Nanobody variants against a blue copper domain protein

The target was a blue (type 1) copper domain-containing protein from Actinomycetota.

Target sequence: MLADMGMTRMVGGDAPMGARMMLDAAPASTSAGTVTFVASNMGWRTHELVVMPLSDQAAAGRRVAGADGRVAEDDSLGEASSSCAAGSGEGIDAGAVGWVTLRLAPGRYELVCNLKNHYVNGMYEELTIR

Starting nanobody, numbered sequentially along the chain: EVQLVESGGGLVQPGGSLRLSCAASGRTFSIYLMAWYRQAPGKGRELVAGIFSSGITFYADSVKGRFTISRDNAKNTLYLQMNSLRPEDTAVYYCAAVPLSYRDSIVVVINDKSYWGQGTLVTVSS

Computed backbone of the complex, before any changes:
Amino acid sequence: MLADMGMTRMVGGDAPMGARMMLDAAPASTSAGTVTFVASNMGWRTHELVVMPLSDQAAAGRRVAGADGRVAEDDSLGEASSSCAAGSGEGIDAGAVGWVTLRLAPGRYELVCNLKNHYVNGMYEELTIR
Amino acid sequence: EVQLVESGGGLVQPGGSLRLSCAASGRTFSIYLMAWYRQAPGKGRELVAGIFSSGITFYADSVKGRFTISRDNAKNTLYLQMNSLRPEDTAVYYCAAVPLSYRDSIVVVINDKSYWGQGTLVTVSS
């Protein structure tokens, strides 16, 4: 097809500030121990799921993004991404599923998509482990 | 609430095949994310494969290309076709179910509070 005019279905994850996007998780709380996160990308951009601790005093969505539009992942506990999702590369491509199994102590956690500008655009969610 | 019963486990030689079934009863089967886990002796439970109500599937790397998960919503049954079995596939296999209360949710949690069956033993040995 010559008429696709250079458009592809394989779009990277980078987003401009203000793009509409959402990370939604259920349930909002669950028990400590072995936890499997299953992330289904129902959008059209590549996404990821990073699990980070959230201190008792912090609110979700308040991490500071750097110049690259991403937050620090120094405290990351793990990431649900798939190198075998449609195409090749990091993250979970549109229409794909990624997963990760972690052992979580009781506490508060933040689920984050940390592709460029995704966190500041609202891709975060709080999870309480009891 | 849902009740889950696995069947189809047994002894099989390396390279063989086995098909596991998980019969679900109770609430509507079609609203659940269904998954297979396994637990080898002395190890924790690990994800094997999962399938959404839409039919979208995902697999652990160790079983990709050898195992196929499927569901029959009319029969309320989850299946795992296991081909090219290896001794390291020896485990108790469990099915799990998580209700998908939010159709637009992109993250679902599976843990000990999910619905689980009692398990079926698969032994791969010569």
């Amino acid at each position: 097809m010559l008429a696709d005019m250079g458009m592809t279905r394989m779009v990277g994850g980078d987003a401009p500030m203000g793009a509409r996007m959402m990370l939604d998780a259920a349930p909002a709380s669950t028990s400590a121990g072995t936890v499997t996160f299953v992330a289904s990308n129902m959008g059209w951009r590549t996404h990821e799921l990073v699990v980070m601790p959230l201190s008792d005093q912090a609110a979700a969505g308040r991490r500071v993004a750097g110049a690259d539009g991403r937050v620090a992942e120094d405290d990351s506990l793990g990431e649900a991404s798939s190198s075998c999702a449609a195409g090749s590369g990091e993250g979970i491509d549109a229409g794909a599923v990624g997963w990760v199994t972690l052992r979580l102590a009781p506490g508060r956690y933040e689920l984050v998509c940390n592709l460029k500008n995704h966190y500041v655009n609202g891709m975060y969610e709080e999870l309480t482990i009891r | 609430e849902v009740q889950l019963v696995e069947s189809g486990g047994g002894l099989v030689q390396p390279g063989g095949s086995l098909r596991l079934s998980c019969a679900a009863s109770g609430r509507t089967f079609s609203i659940y994310l269904m998954a297979w886990y396994r637990q080898a002796p002395g190890k924790g439970r690990e994800l094997v494969a999962g399938i959404f109500s839409s039919g979208i599937t995902f697999y652990a790397d160790s079983v990709k290309g050898r195992f196929t998960i499927s569901r029959d919503n009319a029969k309320n049954t989850l299946y795992l076709q296991m081909n090219s079995l290896r001794p390291e596939d020896t485990a108790v296999y469990y099915c799990a179910a998580v209700p998908l209360s939010y159709r637009d949710s992109i993250v679902v949690v599976i843990n000990d509070k999910s619905y689980w069956g009692q398990g079926t033993l698969v032994t791969v040995s010569s």

All structures and outcomes described here were predicted by a model, and none was verified by measurement.

1. The starting nanobody served as the first template, the best design so far against which a variant was judged. The mutation I110→Q altered a CDR3 residue that lay against target V38 and made a main-chain hydrogen bond with target T36. The modelled interaction became much weaker, and the variant could not be placed reliably on the target. A polar amide was probably a poor partner for the hydrocarbon side chain of V38, and I110 was retained.

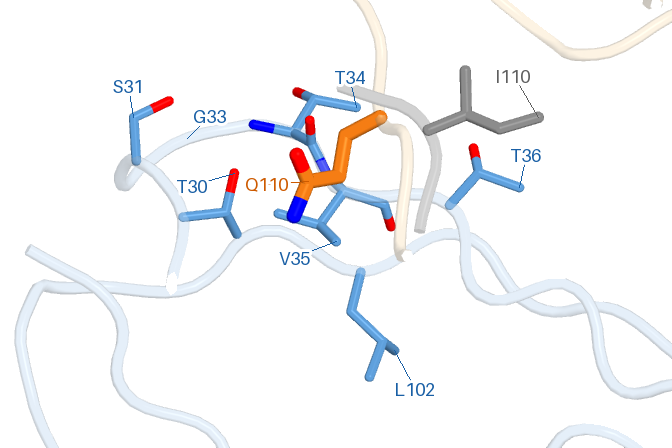
I110→Q overlaid on the template's pose, with the old side chain in gray, the new one in orange and target residues, including T34, V35 and T36, in blue. Dashes in these pictures mark polar contacts in a single prediction; the text goes by what most predictions agree on, which may be fewer bonds.

2. The variant D104→E/V107→G changed two CDR3 residues. D104 only grazed target M22 and M42, whereas V107 rested against target L23, A25 and L49 and shared backbone hydrogen bonds with D24 and A26. The pair was predicted to destabilize the complex, and no dependable binding geometry emerged. Glycine removes a nonpolar side chain and loosens the backbone, making it the likelier cause, although the two mutations were not separated.

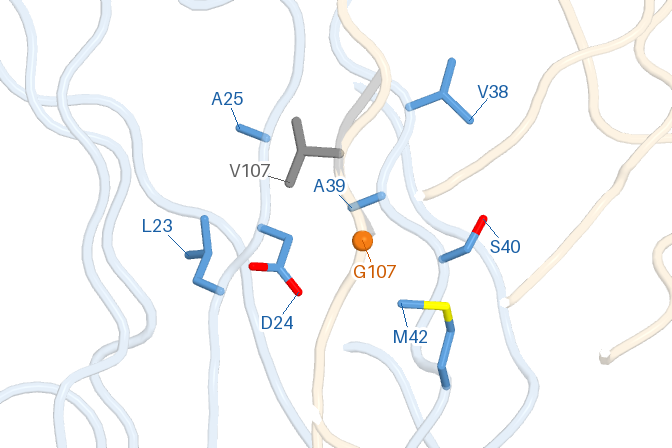
V107→G, with target L23, D24, A25 and V38 to S40.

3. N111→Y replaced a CDR3 asparagine that hydrogen-bonded to target T30 and touched target V35. The result was a poorer predicted binder with no well-defined position on the target. Tyrosine can also form hydrogen bonds, but its hydroxyl lies at the end of a bulky ring and probably could not stand in for the short amide.

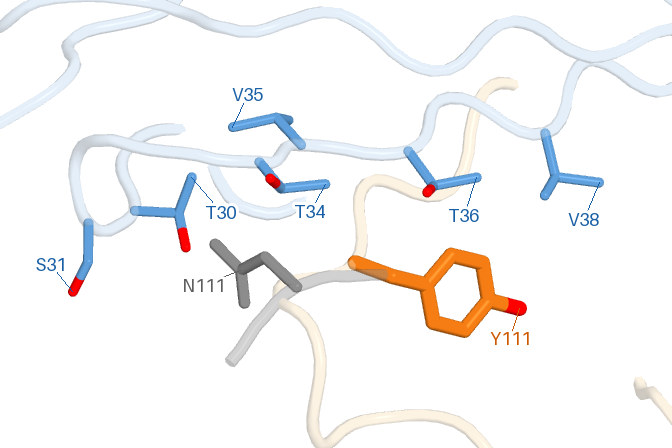
N111→Y beside target T30, S31 and V35.

4. In CDR2, F58→V exchanged a ring that contacted target V38, V97 and W99 for a small branched side chain. By the model, this variant was far less likely to bind, and its placement was uncertain. Those three strand residues formed a nonpolar patch that suited a broad aromatic face. Valine kept the hydrophobic character but presumably lacked the reach to cover it.

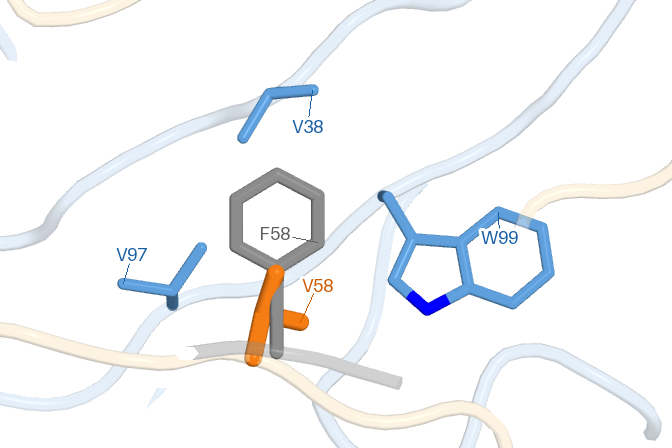
F58→V with target V38, V97 and W99.

5. N111→I put a purely nonpolar residue in place of the asparagine next to target T30 and V35. This was predicted to destabilize the complex severely, leaving no trustworthy structure to inspect. Isoleucine might have suited V35, but its side chain could not hydrogen-bond to T30. Together with the tyrosine variant, this suggested a need for a side chain both compact and polar.

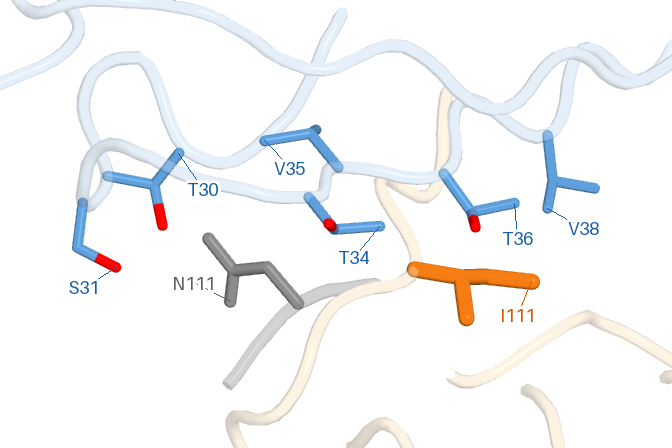
N111→I superimposed on the template's pose, near target T30, S31 and V35.

6. I106→K/V107→F changed adjacent CDR3 residues. I106 had touched target L23, S40 and M42, with backbone hydrogen bonds to D24 and S40, while V107 had met target L23, A25 and L49. The modelled interaction weakened. K106 formed a salt bridge with target D24 and F107 reached target A25, A39, L49 and L111, but neither kept its predecessor's backbone hydrogen bonds, and binder V109 lost its own to target A26. The new side-chain contacts apparently did not repay the loss of main-chain pairing.

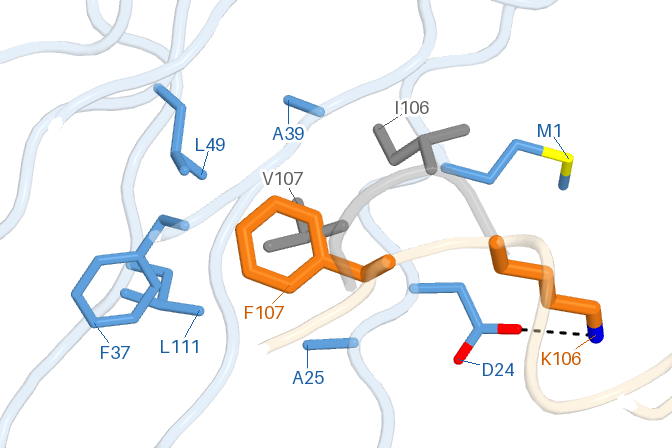
I106→K/V107→F among target D24, A25, A39, L49 and L111.

7. I110→V shortened by one carbon the binder side chain that rested on target V38. The model rated the variant less likely to bind. V110 kept the backbone hydrogen bond with target T36 but no longer reached V38. Elsewhere, binder R103 gained a contact with target M22, and binder A60 lost one with target W99. The extra carbon of isoleucine seemed to provide useful packing, though these distant shifts may also have mattered.

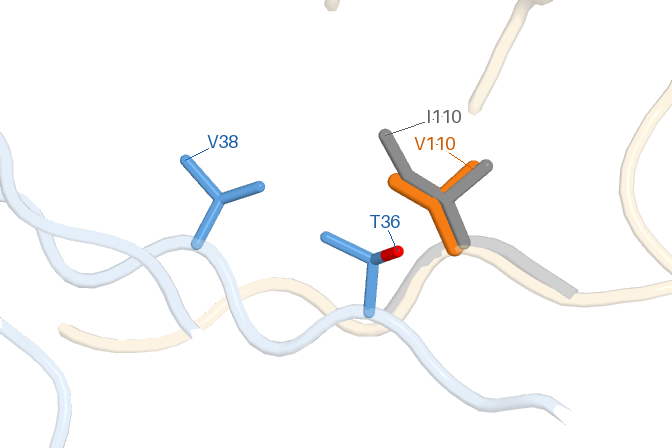
I110→V next to target T36 and V38.

8. F58→Y/S105→G added a hydroxyl to the CDR2 ring on target V38, V97 and W99, and removed a CDR3 side chain that only brushed target D24, A26 and M42. This variant was a poorer predicted binder, and its orientation was unresolved. The hydroxyl may have been costly to bury, or glycine may have made the loop too flexible. The paired mutations could not distinguish these explanations.

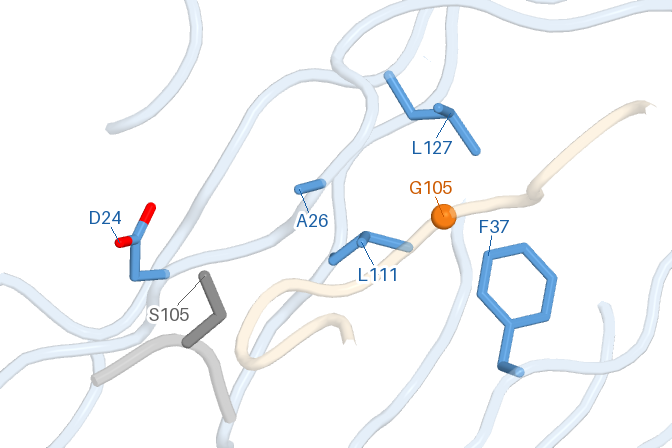
S105→G from the double variant, laid onto the template's pose with target D24, A26 and F37.

9. S105→N/K113→I replaced the same lightly engaged serine along with a CDR3 lysine that leaned on target S31. A large destabilization of the complex was predicted, with no credible bound arrangement. Isoleucine offered no polar group to the S31 hydroxyl, and asparagine might have altered the shape of the loop, but neither could be blamed individually.

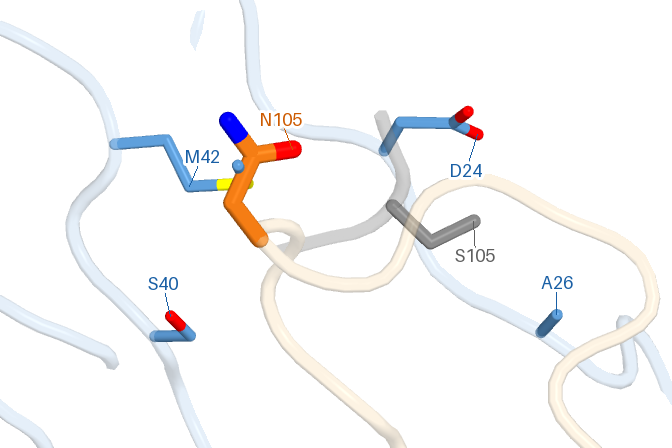
S105→N overlaid on the template's pose, with target D24, A26, S40 and M42.

10. F52→S removed the CDR2 ring that covered target V38, S40 and V97. The modelled interaction grew weaker, and the nanobody could not be positioned with confidence. A small polar serine probably left the two target valines poorly covered, much as shrinking binder F58 may have done. The starting design remained the template.

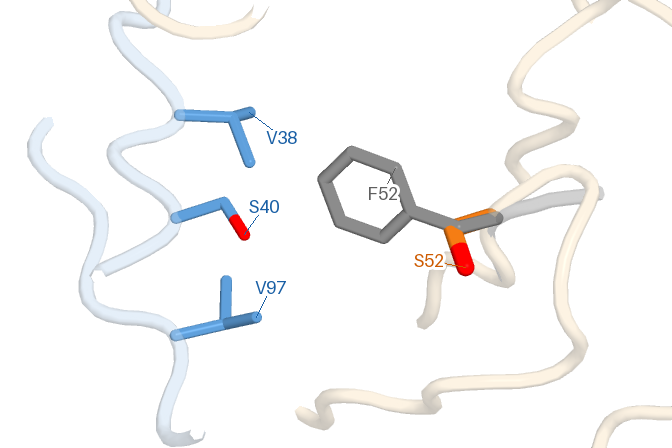
F52→S placed on the template's pose beside target V38, S40 and V97.

11. I106→F/V109→I enlarged two nonpolar CDR3 residues, the first in contact with target L23, S40 and M42 and the second with target P27 and F37. The combination was predicted to stabilize the complex and became the template. F106 kept L23 and S40 and exchanged M42 for N41, while I109 added packing against target A26 and L127. Both preserved their backbone hydrogen bonds. Extra nonpolar surface with intact main-chain pairing plausibly explained the gain, although this variant did not show which mutation supplied it.

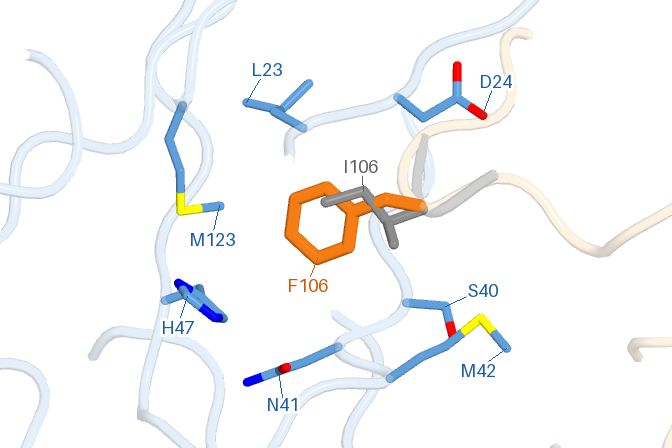
I106→F surrounded by target L23, D24, S40, N41, M42 and H47.

12. On the new template, I110→T altered the residue that paired with the backbone of target T36 and touched V38. The variant was a far poorer predicted binder, for which no reliable complex was obtained. Threonine is branched like isoleucine, but shorter and polar. Both polar replacements at this position had fared worse than valine relative to their templates, which pointed to a need for hydrophobic character as well as length.

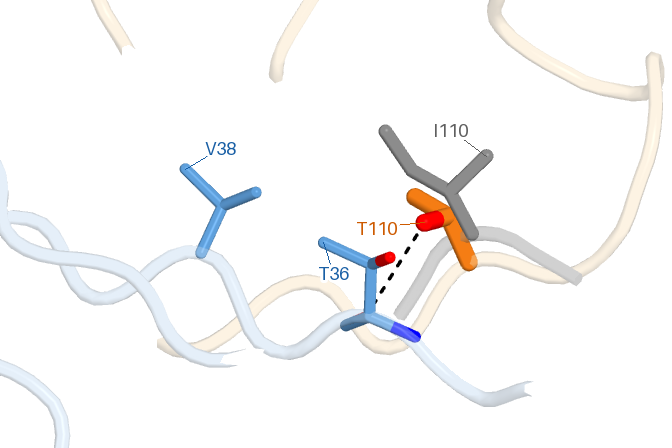
I110→T with target T36 and V38.

13. V107→L/K113→H changed a valine that now sat against target A25, F37 and L49, and the lysine beside target S31. The modelled interaction weakened sharply. H113 gained a hydrogen bond to S31, and L107 touched target A25, F37 and A39, but its backbone bonds to D24 and A26 were gone, as was the bond from binder I109 to A26. The variant containing F107 had lost the same bonds. A larger residue at 107 may therefore pry the backbones apart, though neither enlargement was tested alone.

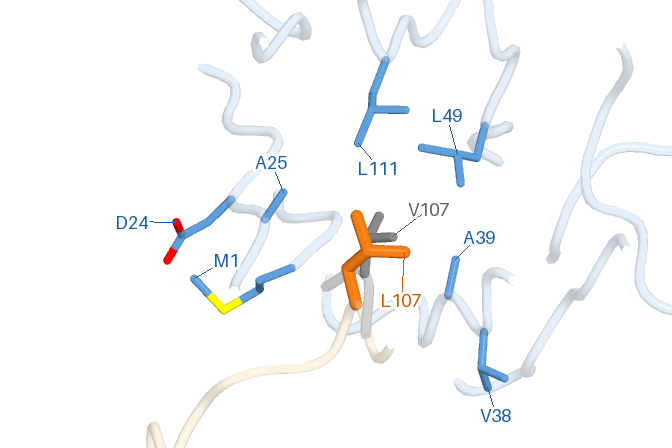
V107→L near target D24, A25, A39 and L49.

14. S105→G was next made by itself, at a serine with only marginal contact to target D24, A26, S40 and M42. By the model, binding became much less likely, and no convincing placement was found. Such faint contacts did not explain so large an effect. Glycine may have loosened the chain just before binder residues 106 to 110, whose backbone had to align with the target.

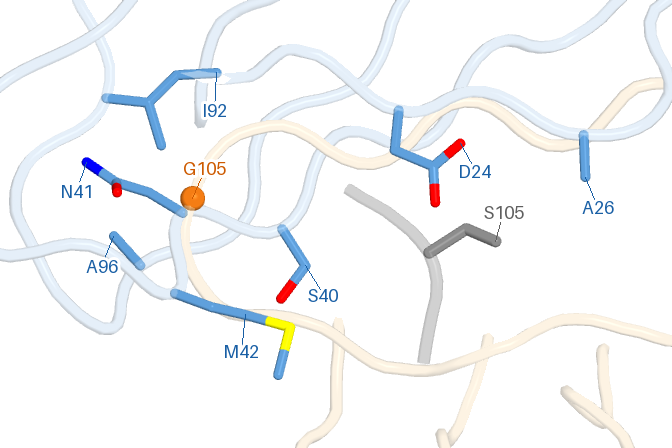
S105→G superimposed on the template's pose, with target D24, A26, S40 and M42.

15. K113→D shortened the binder side chain lying against target S31 and reversed its charge. The modelled interaction became stronger, and this variant took over as the template. D113 hydrogen-bonded to target T30 and S31 and to the backbone of S31. Binder N111 also gained a bond to that backbone, binder F106 reached target E48, and binder D104 made a main-chain bond with target M1. A short carboxylate was probably well suited to accept hydrogen bonds from the clustered hydroxyl and backbone groups.

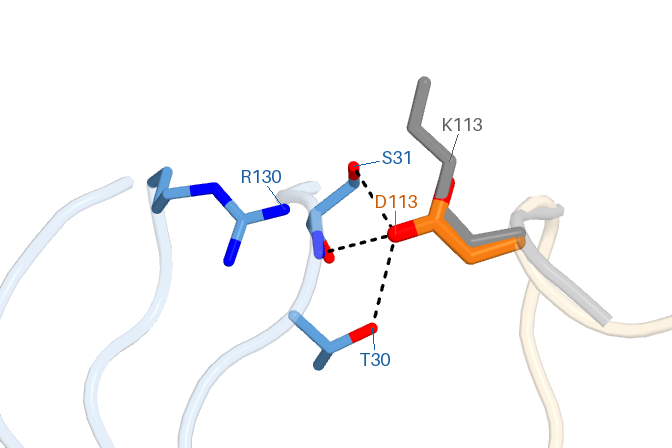
K113→D with target T30, S31 and R130.

16. I109→V restored the starting residue where isoleucine had contacted target P27, F37 and L127. It gave a better predicted binder and was carried forward. V109 kept P27, F37 and the backbone bond to target A26, while the L127 contact and the bond between binder D104 and target M1 disappeared. These losses did not account for the improvement, though valine may have fitted with less strain. The result suggested that F106 had been the helpful mutation in variant 11, with the caveat that D113 had been added since.

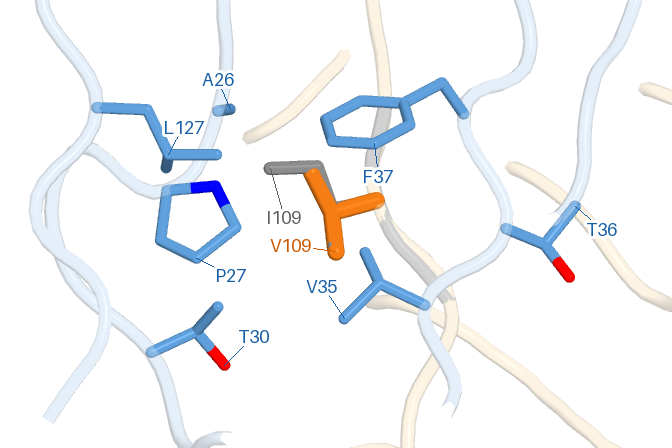
I109→V among target A26, P27, F37 and L127.

17. D113→N substituted a neutral amide of similar size for the carboxylate bonded to target T30 and S31. The mutation was predicted to destabilize the complex greatly, so D113 stayed. N113 held a hydrogen bond to S31 but lost those to T30 and the S31 backbone. Binder Y102 and S105 also lost their respective contacts with target P27 and D24. Shape alone seemed insufficient, and the site probably favored the two charged acceptor oxygens of aspartate.

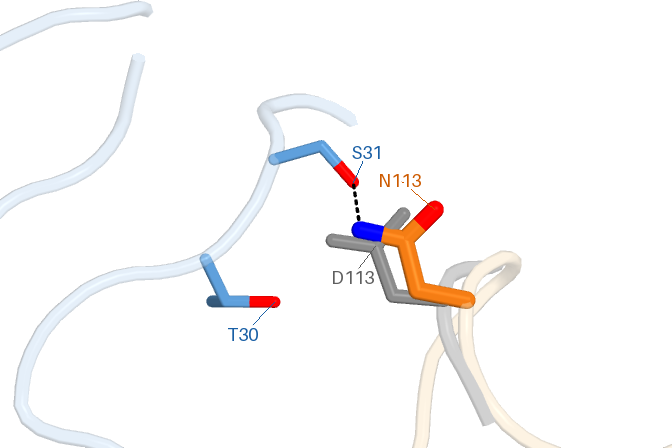
D113→N beside target T30 and S31.

The best design overall was variant 16. It differed from the starting nanobody by I106→F/K113→D and was a far better predicted binder.

Final sequence: EVQLVESGGGLVQPGGSLRLSCAASGRTFSIYLMAWYRQAPGKGRELVAGIFSSGITFYADSVKGRFTISRDNAKNTLYLQMNSLRPEDTAVYYCAAVPLSYRDSFVVVINDDSYWGQGTLVTVSS

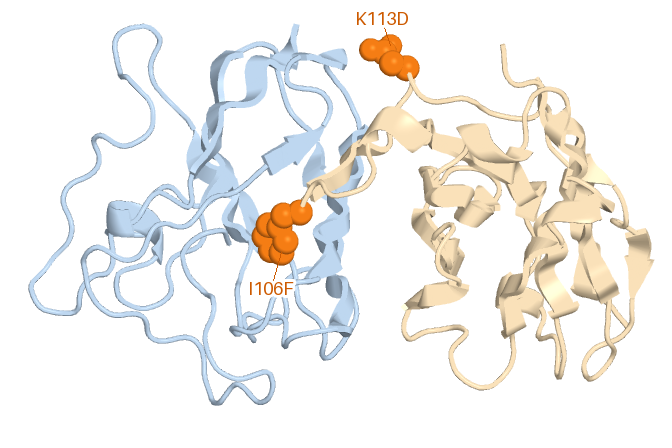
The whole final complex, with the target in pale blue, the binder in pale orange and the side chains of binder F106 and D113 as orange spheres.

Against this target, the predictions favored a CDR3 whose residues 106 to 110 paired through their backbone with target D24 and A26 in one strand and T36, V38 and S40 in another. The preferred side chains there were nonpolar and closely sized: phenylalanine at 106, valine at 107 and 109, and isoleucine at 110. Beside target T30 and S31, the model favored short hydrogen-bonding residues, with asparagine at binder position 111 and aspartate at 113. The nonpolar patch of target V38, V97 and W99 was best covered by the CDR2 rings F52 and F58, with framework L47 and A60 also lying against W99.

The predictions argued against shrinking those rings, putting a polar or shorter residue at 110, placing a bulky or nonpolar one at 111, neutralizing D113, or introducing glycine at 105. Every variant that changed the size of V107 also lost ground, although each carried a second mutation. New side-chain contacts, even a salt bridge, brought no predicted benefit when the backbone pairing was lost.